Substitutions in a minibinder directed at a bacterial peptidase M48 domain-containing protein

The starting design was a helical minibinder of 65 residues, modelled with its first and third helices against a bacterial peptidase M48 domain-containing protein.

Target sequence: MSISTNKLFNNHTSDNIFQEFEQRFRSILYQKYTHLSALCIDCYTVSQYKLQENVPLIEGLSNDTFAYSIDVKSDGVQRAVFVAIILSPELYELFKFTEMEKMAAIAHEVGHIIHYFNEALSTAGTMIIEIKADEVAAKLGLAEPLKSVLHKLKSSKRYSKEQCQLMDLRIQMLNYYNVS

Starting binder sequence: MEEKFKFVDKLRELLEKYEPQFDDELESYFDELYDLVENGASRDEIWDVVLEAVEYFYIKKYLGR

Predicted structure:
């Protein structure tokens, strides 16, 4: 066993999903995205994050958020990157997400963190940013659970016509990765 | 329909549901996609053109530019 202390997640929740995700996918992620090993991703629930005193406020964080990633740089001499995944357990329970579907949602958010520092993507349309995050999940073998998440969201009738059309496009792009 | 074009055909079908008349630029992206698939281009090369087409579509359809 390596004596490395590098962890993908600093999990503040009571949910074991992040440890299970890390056990399964950390090696593959570090192989494919070597810069990720320089980060440690803080993990919170929505309610837990809102109660934290020493983390950035996120305007508009709501019960509708599955997982969310942020990056915050401290001022001054020391530069620090704060990246977090923020879960909405209410939505996971509402939609009856399986463990693999939860992992696919987490992988999508890890994808946002992986691509955060790409300035071309930071100015791209919202859809390209989402598709690139989906690509990370697909490369981990999670395309099918991610498509299942998107189908469940569409079926819920909680989303606008435009939101559902964009989910259709994401599903089609994920189908590209499923072609055997 | 040939199996190798299945993805490009399904993508075209989806976009046509939202925008039944492609402009010349979007048609050009699909012409390029069909050529790449026909000529056995790599998965990455096809994917890059797919992303350009989708970005163009999204900007024109939803951002109004």
């Amino acid at each position: 066993m390596s004596i490395s202390t590098n962890k993908l997640f600093n999990n503040h929740t009571s949910d074991n999903i992040f440890q299970e995700f890390e056990q399964r996918f950390r090696s593959i992620l570090y192989q494919k995205y070597t810069h990720l090993s320089a980060l440690c991703i803080d993990c919170y629930t929505v309610s837990q994050y809102k109660l934290q005193e020493n983390v950035p406020l996120i305007e508009g964080l709501s019960n509708d958020t599955f997982a969310y990633s942020i990056d915050v740089k401290s001022d001054g001499v020391q530069r620090a990157v704060f990246v977090a995944i923020i879960l909405s357990p209410e939505l996971y329970e509402l939609f009856k997400f399986t463990e693999m579907e939860k992992m696919a949602a987490i992988a999508h958010e890890v994808g946002h963190i992986i691509h955060y520092f790409n300035e071309a993507l930071s100015t791209a349309g919202t859809m390209i940013i989402e598709i690139k995050a989906d690509e990370v999940a697909a490369k981990l073998g999670l395309a099918e659970p991610l498509k299942s998440v998107l189908h469940k969201l569409k079926s819920s009738k909680r989303y606008s016509k435009e939101q559902c059309q964009l989910m259709d496009l994401r599903i089609q792009m994920l189908n590209y990765y499923n072609v055997s | 329909m040939e199996e190798k074009f299945k993805f490009v055909d399904k993508l075209r079908e989806l976009l046509e549901k939202y925008e039944p008349q492609f402009d010349d630029e979007l048609e050009s992206y699909f012409d390029e996609l069909y050529d790449l698939v026909e000529n056995g281009a790599s998965r990455d090369e096809i994917w890059d053109v797919v992303l350009e087409a989708v970005e163009y579509f999204y900007i024109k359809k939803y951002l109004g530019r």

All structures and outcomes described here were computed predictions, unverified by experiment. Residues cited with numbers above 100 belong to the target, and the rest to the binder.

On binder helix 1, Phe7, Leu11, Leu14 and Tyr18 followed a helical stretch of the target from Tyr176 back to Gln165. On helix 3, Arg43, Ile46, Trp47, Val50 and Val54 gathered around target Met173 and Tyr176. Further along, Glu55 and Tyr58 met the segment from Gly125 to Ile128, and Tyr62 hydrogen-bonded to Gln165. Each mutant was made from the best design so far, termed the baseline, and compared with it.

1. Carrying Trp47Tyr/Tyr62Lys, the modelled complex appeared about as stable as the starting one. Tyr47 kept the tryptophan's packing against Met173, Tyr176 and Tyr177 and exchanged Ile131 for Glu135, suggesting that a smaller aromatic ring could serve here. Lys62 lost the hydrogen bond to Gln165 and found no lasting partner, and Val54 left Met173. Neither substitution was kept.

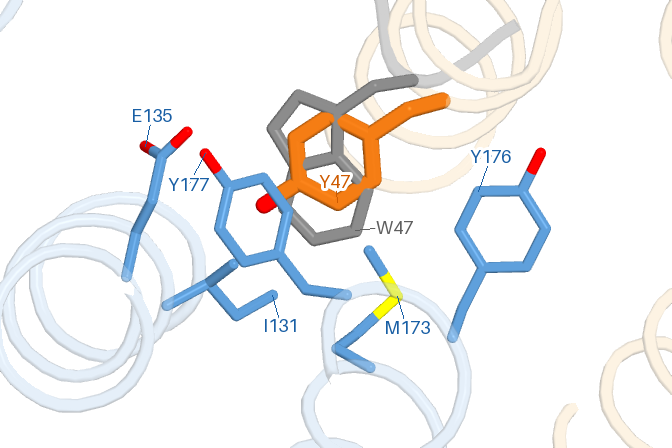
Trp47Tyr, with the old side chain in gray, the new one in orange, and target Ile131, Glu135, Met173, Tyr176 and Tyr177 in blue. These views use one predicted model apiece and draw its polar contacts as dashes; a bond that most other predictions lack is treated as absent in the text.

2. The Leu14Gln variant was predicted to bind the target worse. Leu14, on helix 1, had rested against Asp168, Leu169 and Gln172, whereas the mutant could not be placed reliably. A polar amide was probably a poor partner for Leu169 and the aliphatic parts of its neighbours, and the baseline stood.

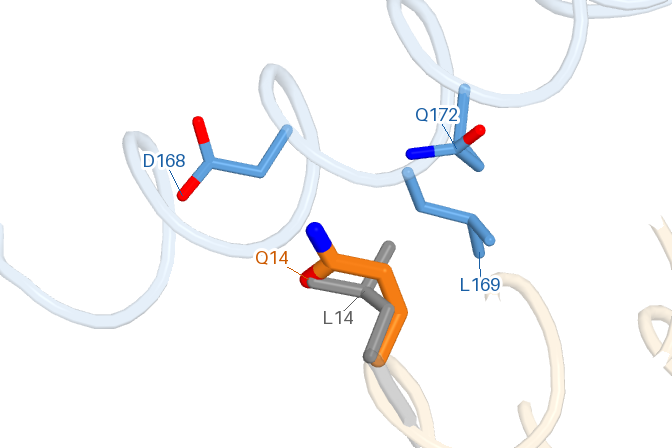
Leu14Gln beside target Asp168, Leu169 and Gln172.

3. What Ile46Trp produced was tighter predicted binding. Both side chains lay against Tyr176, to which the indole may have offered more surface in this background. Elsewhere, packing appeared between Tyr18 and Asp168, Leu51 and Ile131, and Val54 and Met127, while hydrogen bonds from Tyr18 to Gln165 and from Arg43 to Tyr176 disappeared. The gain could therefore have come from a reseating of the binder. This mutant became the baseline.

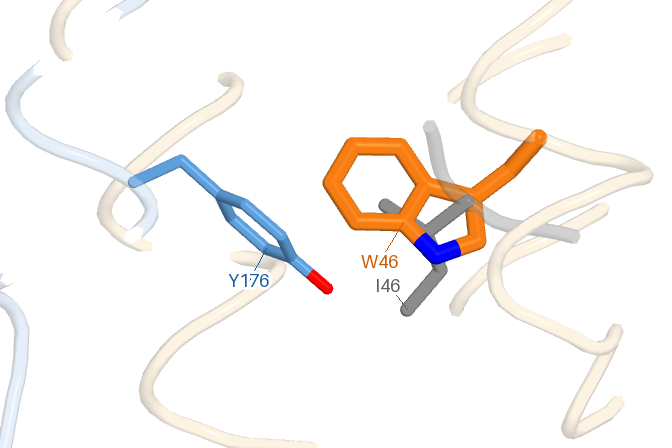
Ile46Trp beside target Tyr176.

4. The binder next received Arg43His/Glu55Trp, and the outcome was a steep decline in predicted binding. Arg43 had packed against Tyr176 and hydrogen-bonded to Tyr177, while Glu55 had bonded to the backbone of Thr126, Met127 and Ile128. A carboxylate suits the free amide groups at the start of a helix, a role tryptophan could not fill. However, the mutant had no dependable pose, and either substitution could have been responsible. Both were discarded.

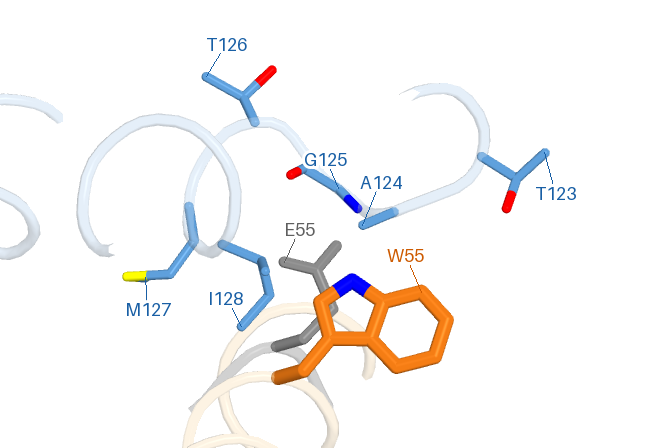
Glu55Trp beside the target segment from Thr123 to Ile128.

5. The Lys10Ser/Tyr18Ile mutant was expected to bind far more avidly than the baseline. On helix 1, residue 10 only grazed Gln172 before and after. Ile18 kept the packing against Gln165 but gave up the tyrosine's packing and hydrogen bond with Asp168, and Val54 parted from Met127. These contacts did not explain the gain, nor could it be assigned to one substitution. Both joined Trp46 in the new baseline.

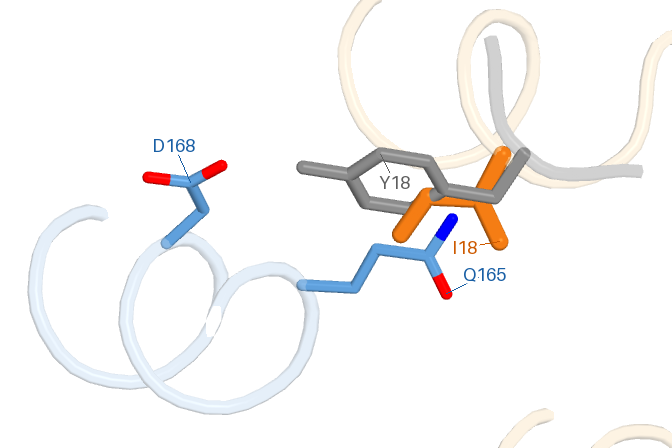
Tyr18Ile beside target Gln165 and Asp168.

6. With Leu11Ser/Leu51Gln, the computed complex appeared much less stable than the baseline. Leu11 had lightly touched Leu169 and Gln172, and Leu51 had covered Ile128 and Ile131. No reliable arrangement emerged for the mutant, plausibly because each binding helix had traded a hydrophobic side chain for a polar one. The pair was dropped.

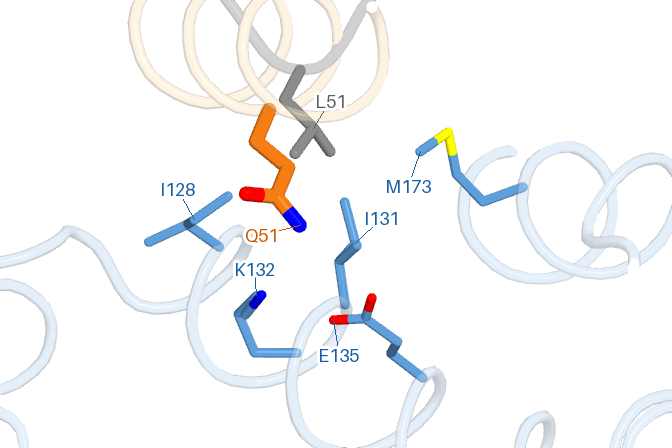
Leu51Gln among target Ile128, Ile131, Lys132, Glu135 and Met173.

7. The Leu14Thr variant bound the target worse in the model and was not retained. Threonine reached only Gln172, losing Asp168 and Leu169. Although Leu15 now met Leu169, Phe7 lost its contact with Gln172 and Trp47 its hydrogen bond to Glu135. Together with Leu14Gln, this suggested that the site preferred leucine's nonpolar bulk.

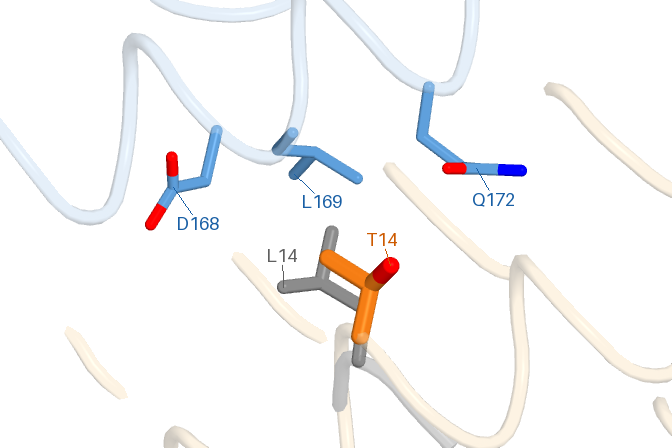
Leu14Thr beside target Asp168, Leu169 and Gln172.

8. Arg43Lys/Tyr58Glu produced essentially unaltered predicted binding. Lys43 still lay against Tyr176, reached Val179 as well, and hydrogen-bonded to the backbone of both. Glu58 lost the tyrosine's contact with Leu166 but bonded to the backbone from Thr126 to Ile128. Val54 and Phe57 gained packing, whereas Leu51 left Ile128 and Tyr62 lost its Glu162 contact and Gln165 hydrogen bond. Gains and losses may have cancelled, and the baseline was unchanged.

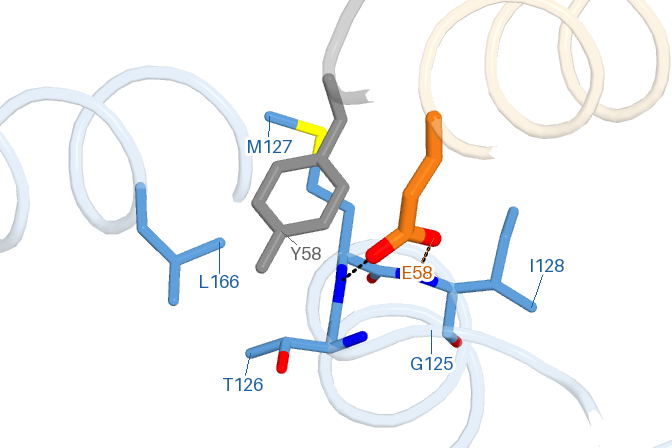
Tyr58Glu beside target Gly125, Thr126, Met127, Ile128 and Leu166.

9. The substitutions Phe7Glu/Val50Ile were introduced, and the predicted outcome was a large decline in binding. Phe7 had spanned Gln172, Met173 and Tyr176, but Glu7 engaged only Tyr176. Ile50 kept Met173 and added Tyr176, while its helix 3 neighbours Trp47, Leu51 and Val54 each lost an interaction. Replacing an aromatic ring with a charge on this largely nonpolar patch seemed the likelier cause, although crowding by Ile50 could not be excluded. Neither was carried forward.

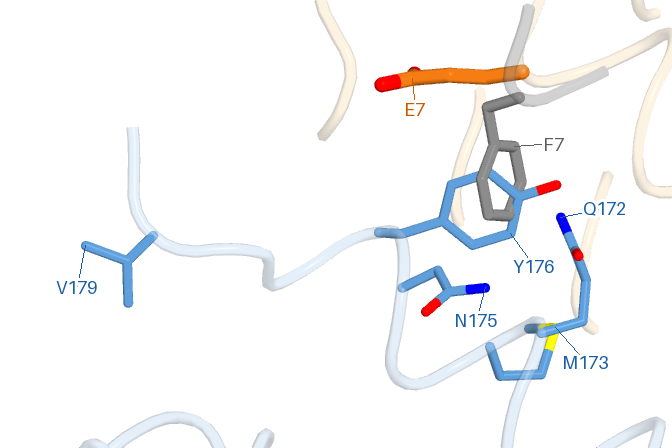
Phe7Glu among target Gln172, Met173, Asn175, Tyr176 and Val179.

10. The Leu51Phe/Tyr62Ile mutant was expected to bind far less avidly than the baseline and was set aside. Leu51 had fitted against Ile128 and Ile131, and Tyr62 had contacted Glu162, Gln165 and Leu166; the mutant's placement was uncertain. Because Tyr62 had been replaced without evident cost in the first mutant, suspicion fell on the bulkier ring at position 51, though the backgrounds differed and neither change was tested alone.

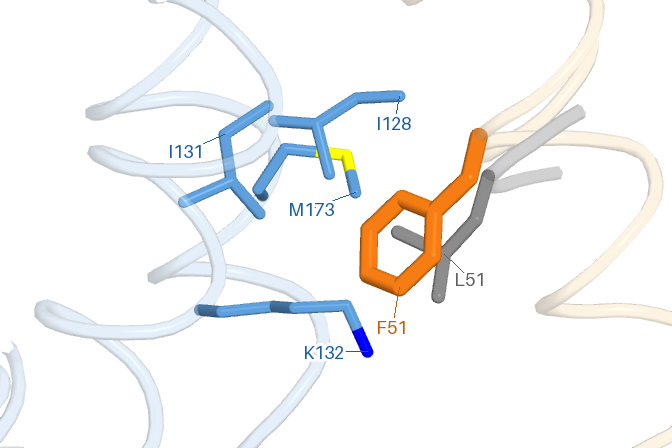
Leu51Phe among target Ile128, Ile131, Lys132 and Met173.

11. Carrying Phe7Leu/Leu15Gln, the modelled complex appeared far less stable than the baseline. Leu7 retained Tyr176 but not Gln172 or Met173, Gln15 lost a marginal contact with Leu169, and Leu14 separated from Gln172. New contacts from Lys4, Lys6 and Arg43 near the target's C-terminus apparently did not compensate. Hydrophobicity alone may have been insufficient at position 7, although Gln15 might also have disturbed the binder's own packing. The baseline remained.

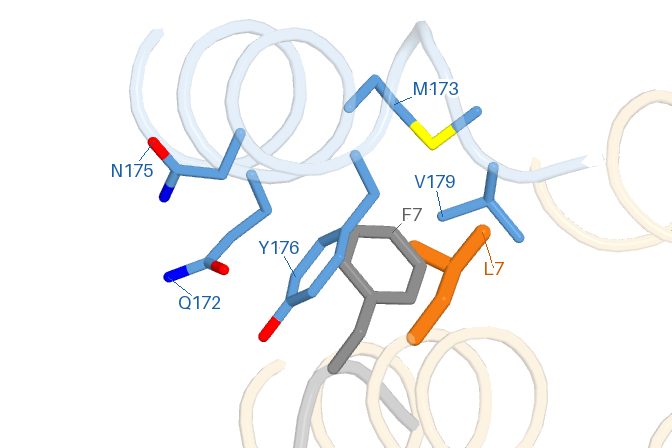
Phe7Leu among target Gln172, Met173, Asn175, Tyr176 and Val179.

12. The Phe7Ser/Arg43Asn variant was predicted to bind much worse and was discarded. Both original side chains had lain against Tyr176, with Phe7 also covering Gln172 and Met173. The model gave no trustworthy pose, but two short polar replacements would probably have left much of this patch uncovered.

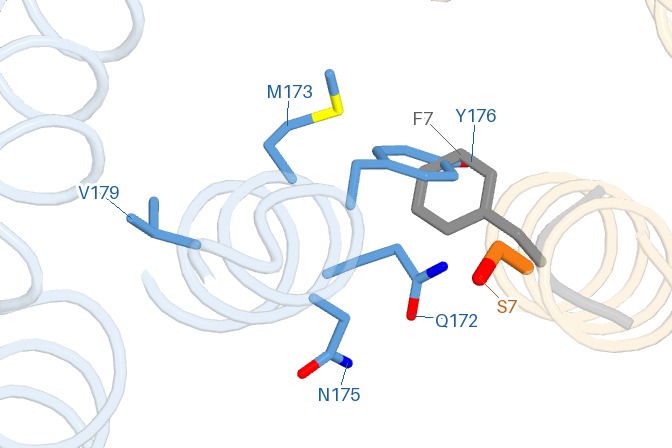
Phe7Ser among target Gln172, Met173, Asn175, Tyr176 and Val179.

13. What Met1Ser/Trp46Ile produced was tighter computed binding, and it became the baseline. Residue 1, at the binder's tip, had no stable target contact in either form. The restored Ile46 packed against Tyr176 as tryptophan had, and Arg43 recovered its backbone hydrogen bonds with that residue. Since the opposite exchange had helped earlier, the preference at position 46 may have depended on the intervening helix 1 substitutions, or Ser1 may have contributed indirectly.

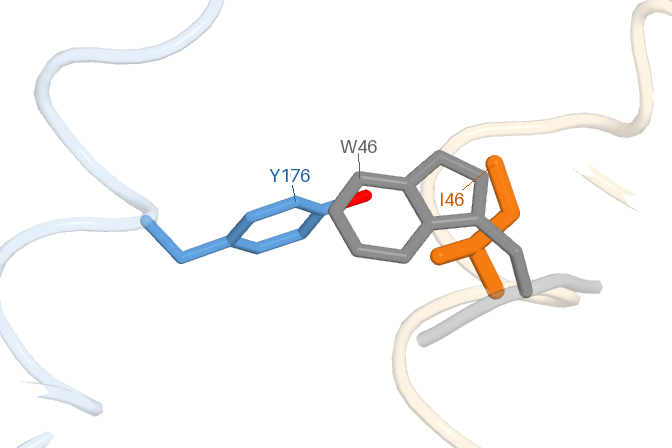
Trp46Ile beside target Tyr176.

14. The binder was given Lys4Leu/Tyr58Trp, and the outcome was no appreciable change in predicted binding. Leu4 kept the lysine's contact with Val179 and added Tyr176. Trp58 held Met127 and Leu166 while exchanging Thr126 for Gln165 and Leu169; nearby, Val54 gained Met127 and Tyr62 lost Leu166. Extra hydrophobic surface at these positions seemed to offer little, and the pair was not adopted.

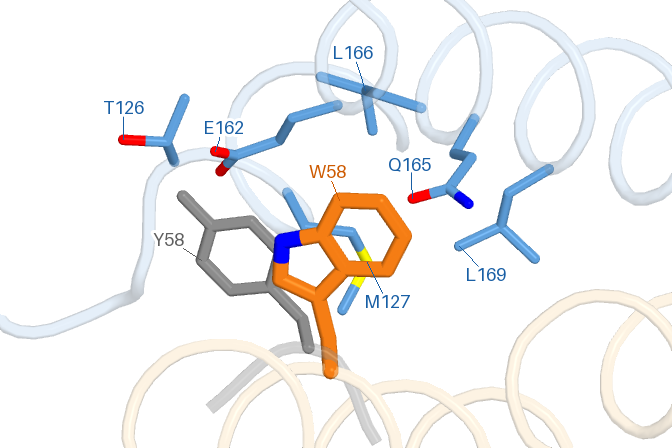
Tyr58Trp among target Thr126, Met127, Glu162, Gln165, Leu166 and Leu169.

15. The Leu14Arg/Glu55Tyr mutant was expected to bind much less avidly than the baseline. Leu14 had packed against Asp168, Leu169 and Gln172, and Glu55 had hydrogen-bonded to the backbone of Gly125 and Ile128. The mutant could not be positioned with confidence and was not kept. Both a charge beside Leu169 and the loss of the carboxylate were plausible causes, consistent with earlier mutants at these positions.

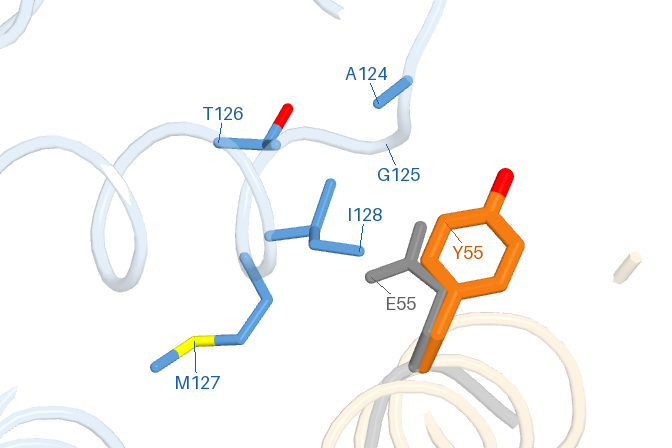
Glu55Tyr, superimposed on the baseline's pose, beside target Ala124 to Ile128.

The best design overall was mutant 13, with the sequence: SEEKFKFVDSLRELLEKIEPQFDDELESYFDELYDLVENGASRDEIWDVVLEAVEYFYIKKYLGR

It differed from the start by Met1Ser/Lys10Ser/Tyr18Ile, position 46 having returned to isoleucine. It was predicted to bind far better than the starting design, and its interface was modelled with confidence.

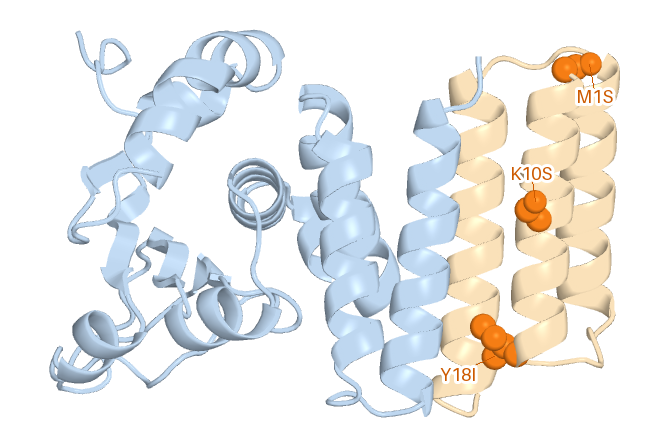
The final complex, with the target in pale blue, the binder in pale orange, and the Met1Ser/Lys10Ser/Tyr18Ile side chains as orange spheres.

Taken together, the predictions favored a binder that covered target Leu169, Gln172, Met173 and Tyr176 with Phe7 and Leu14, and target Ile128 and Ile131 with Leu51. They also favored keeping the Glu55 carboxylate against the backbone from Gly125 to Ile128. Of these four positions, only 14 was tested alone. Around them, the favored designs had an aromatic ring at 47, a hydrophobic residue at 46, a long basic side chain at 43, and isoleucine at 18 together with serine at 10. Position 58 accepted glutamate or tryptophan, and position 62 lysine, in the pairs examined. The predictions argued against polar residues at 14 and, on the evidence of double mutants, against removing the ring at 7, placing a polar or aromatic residue at 51, or replacing Glu55 with an aromatic side chain.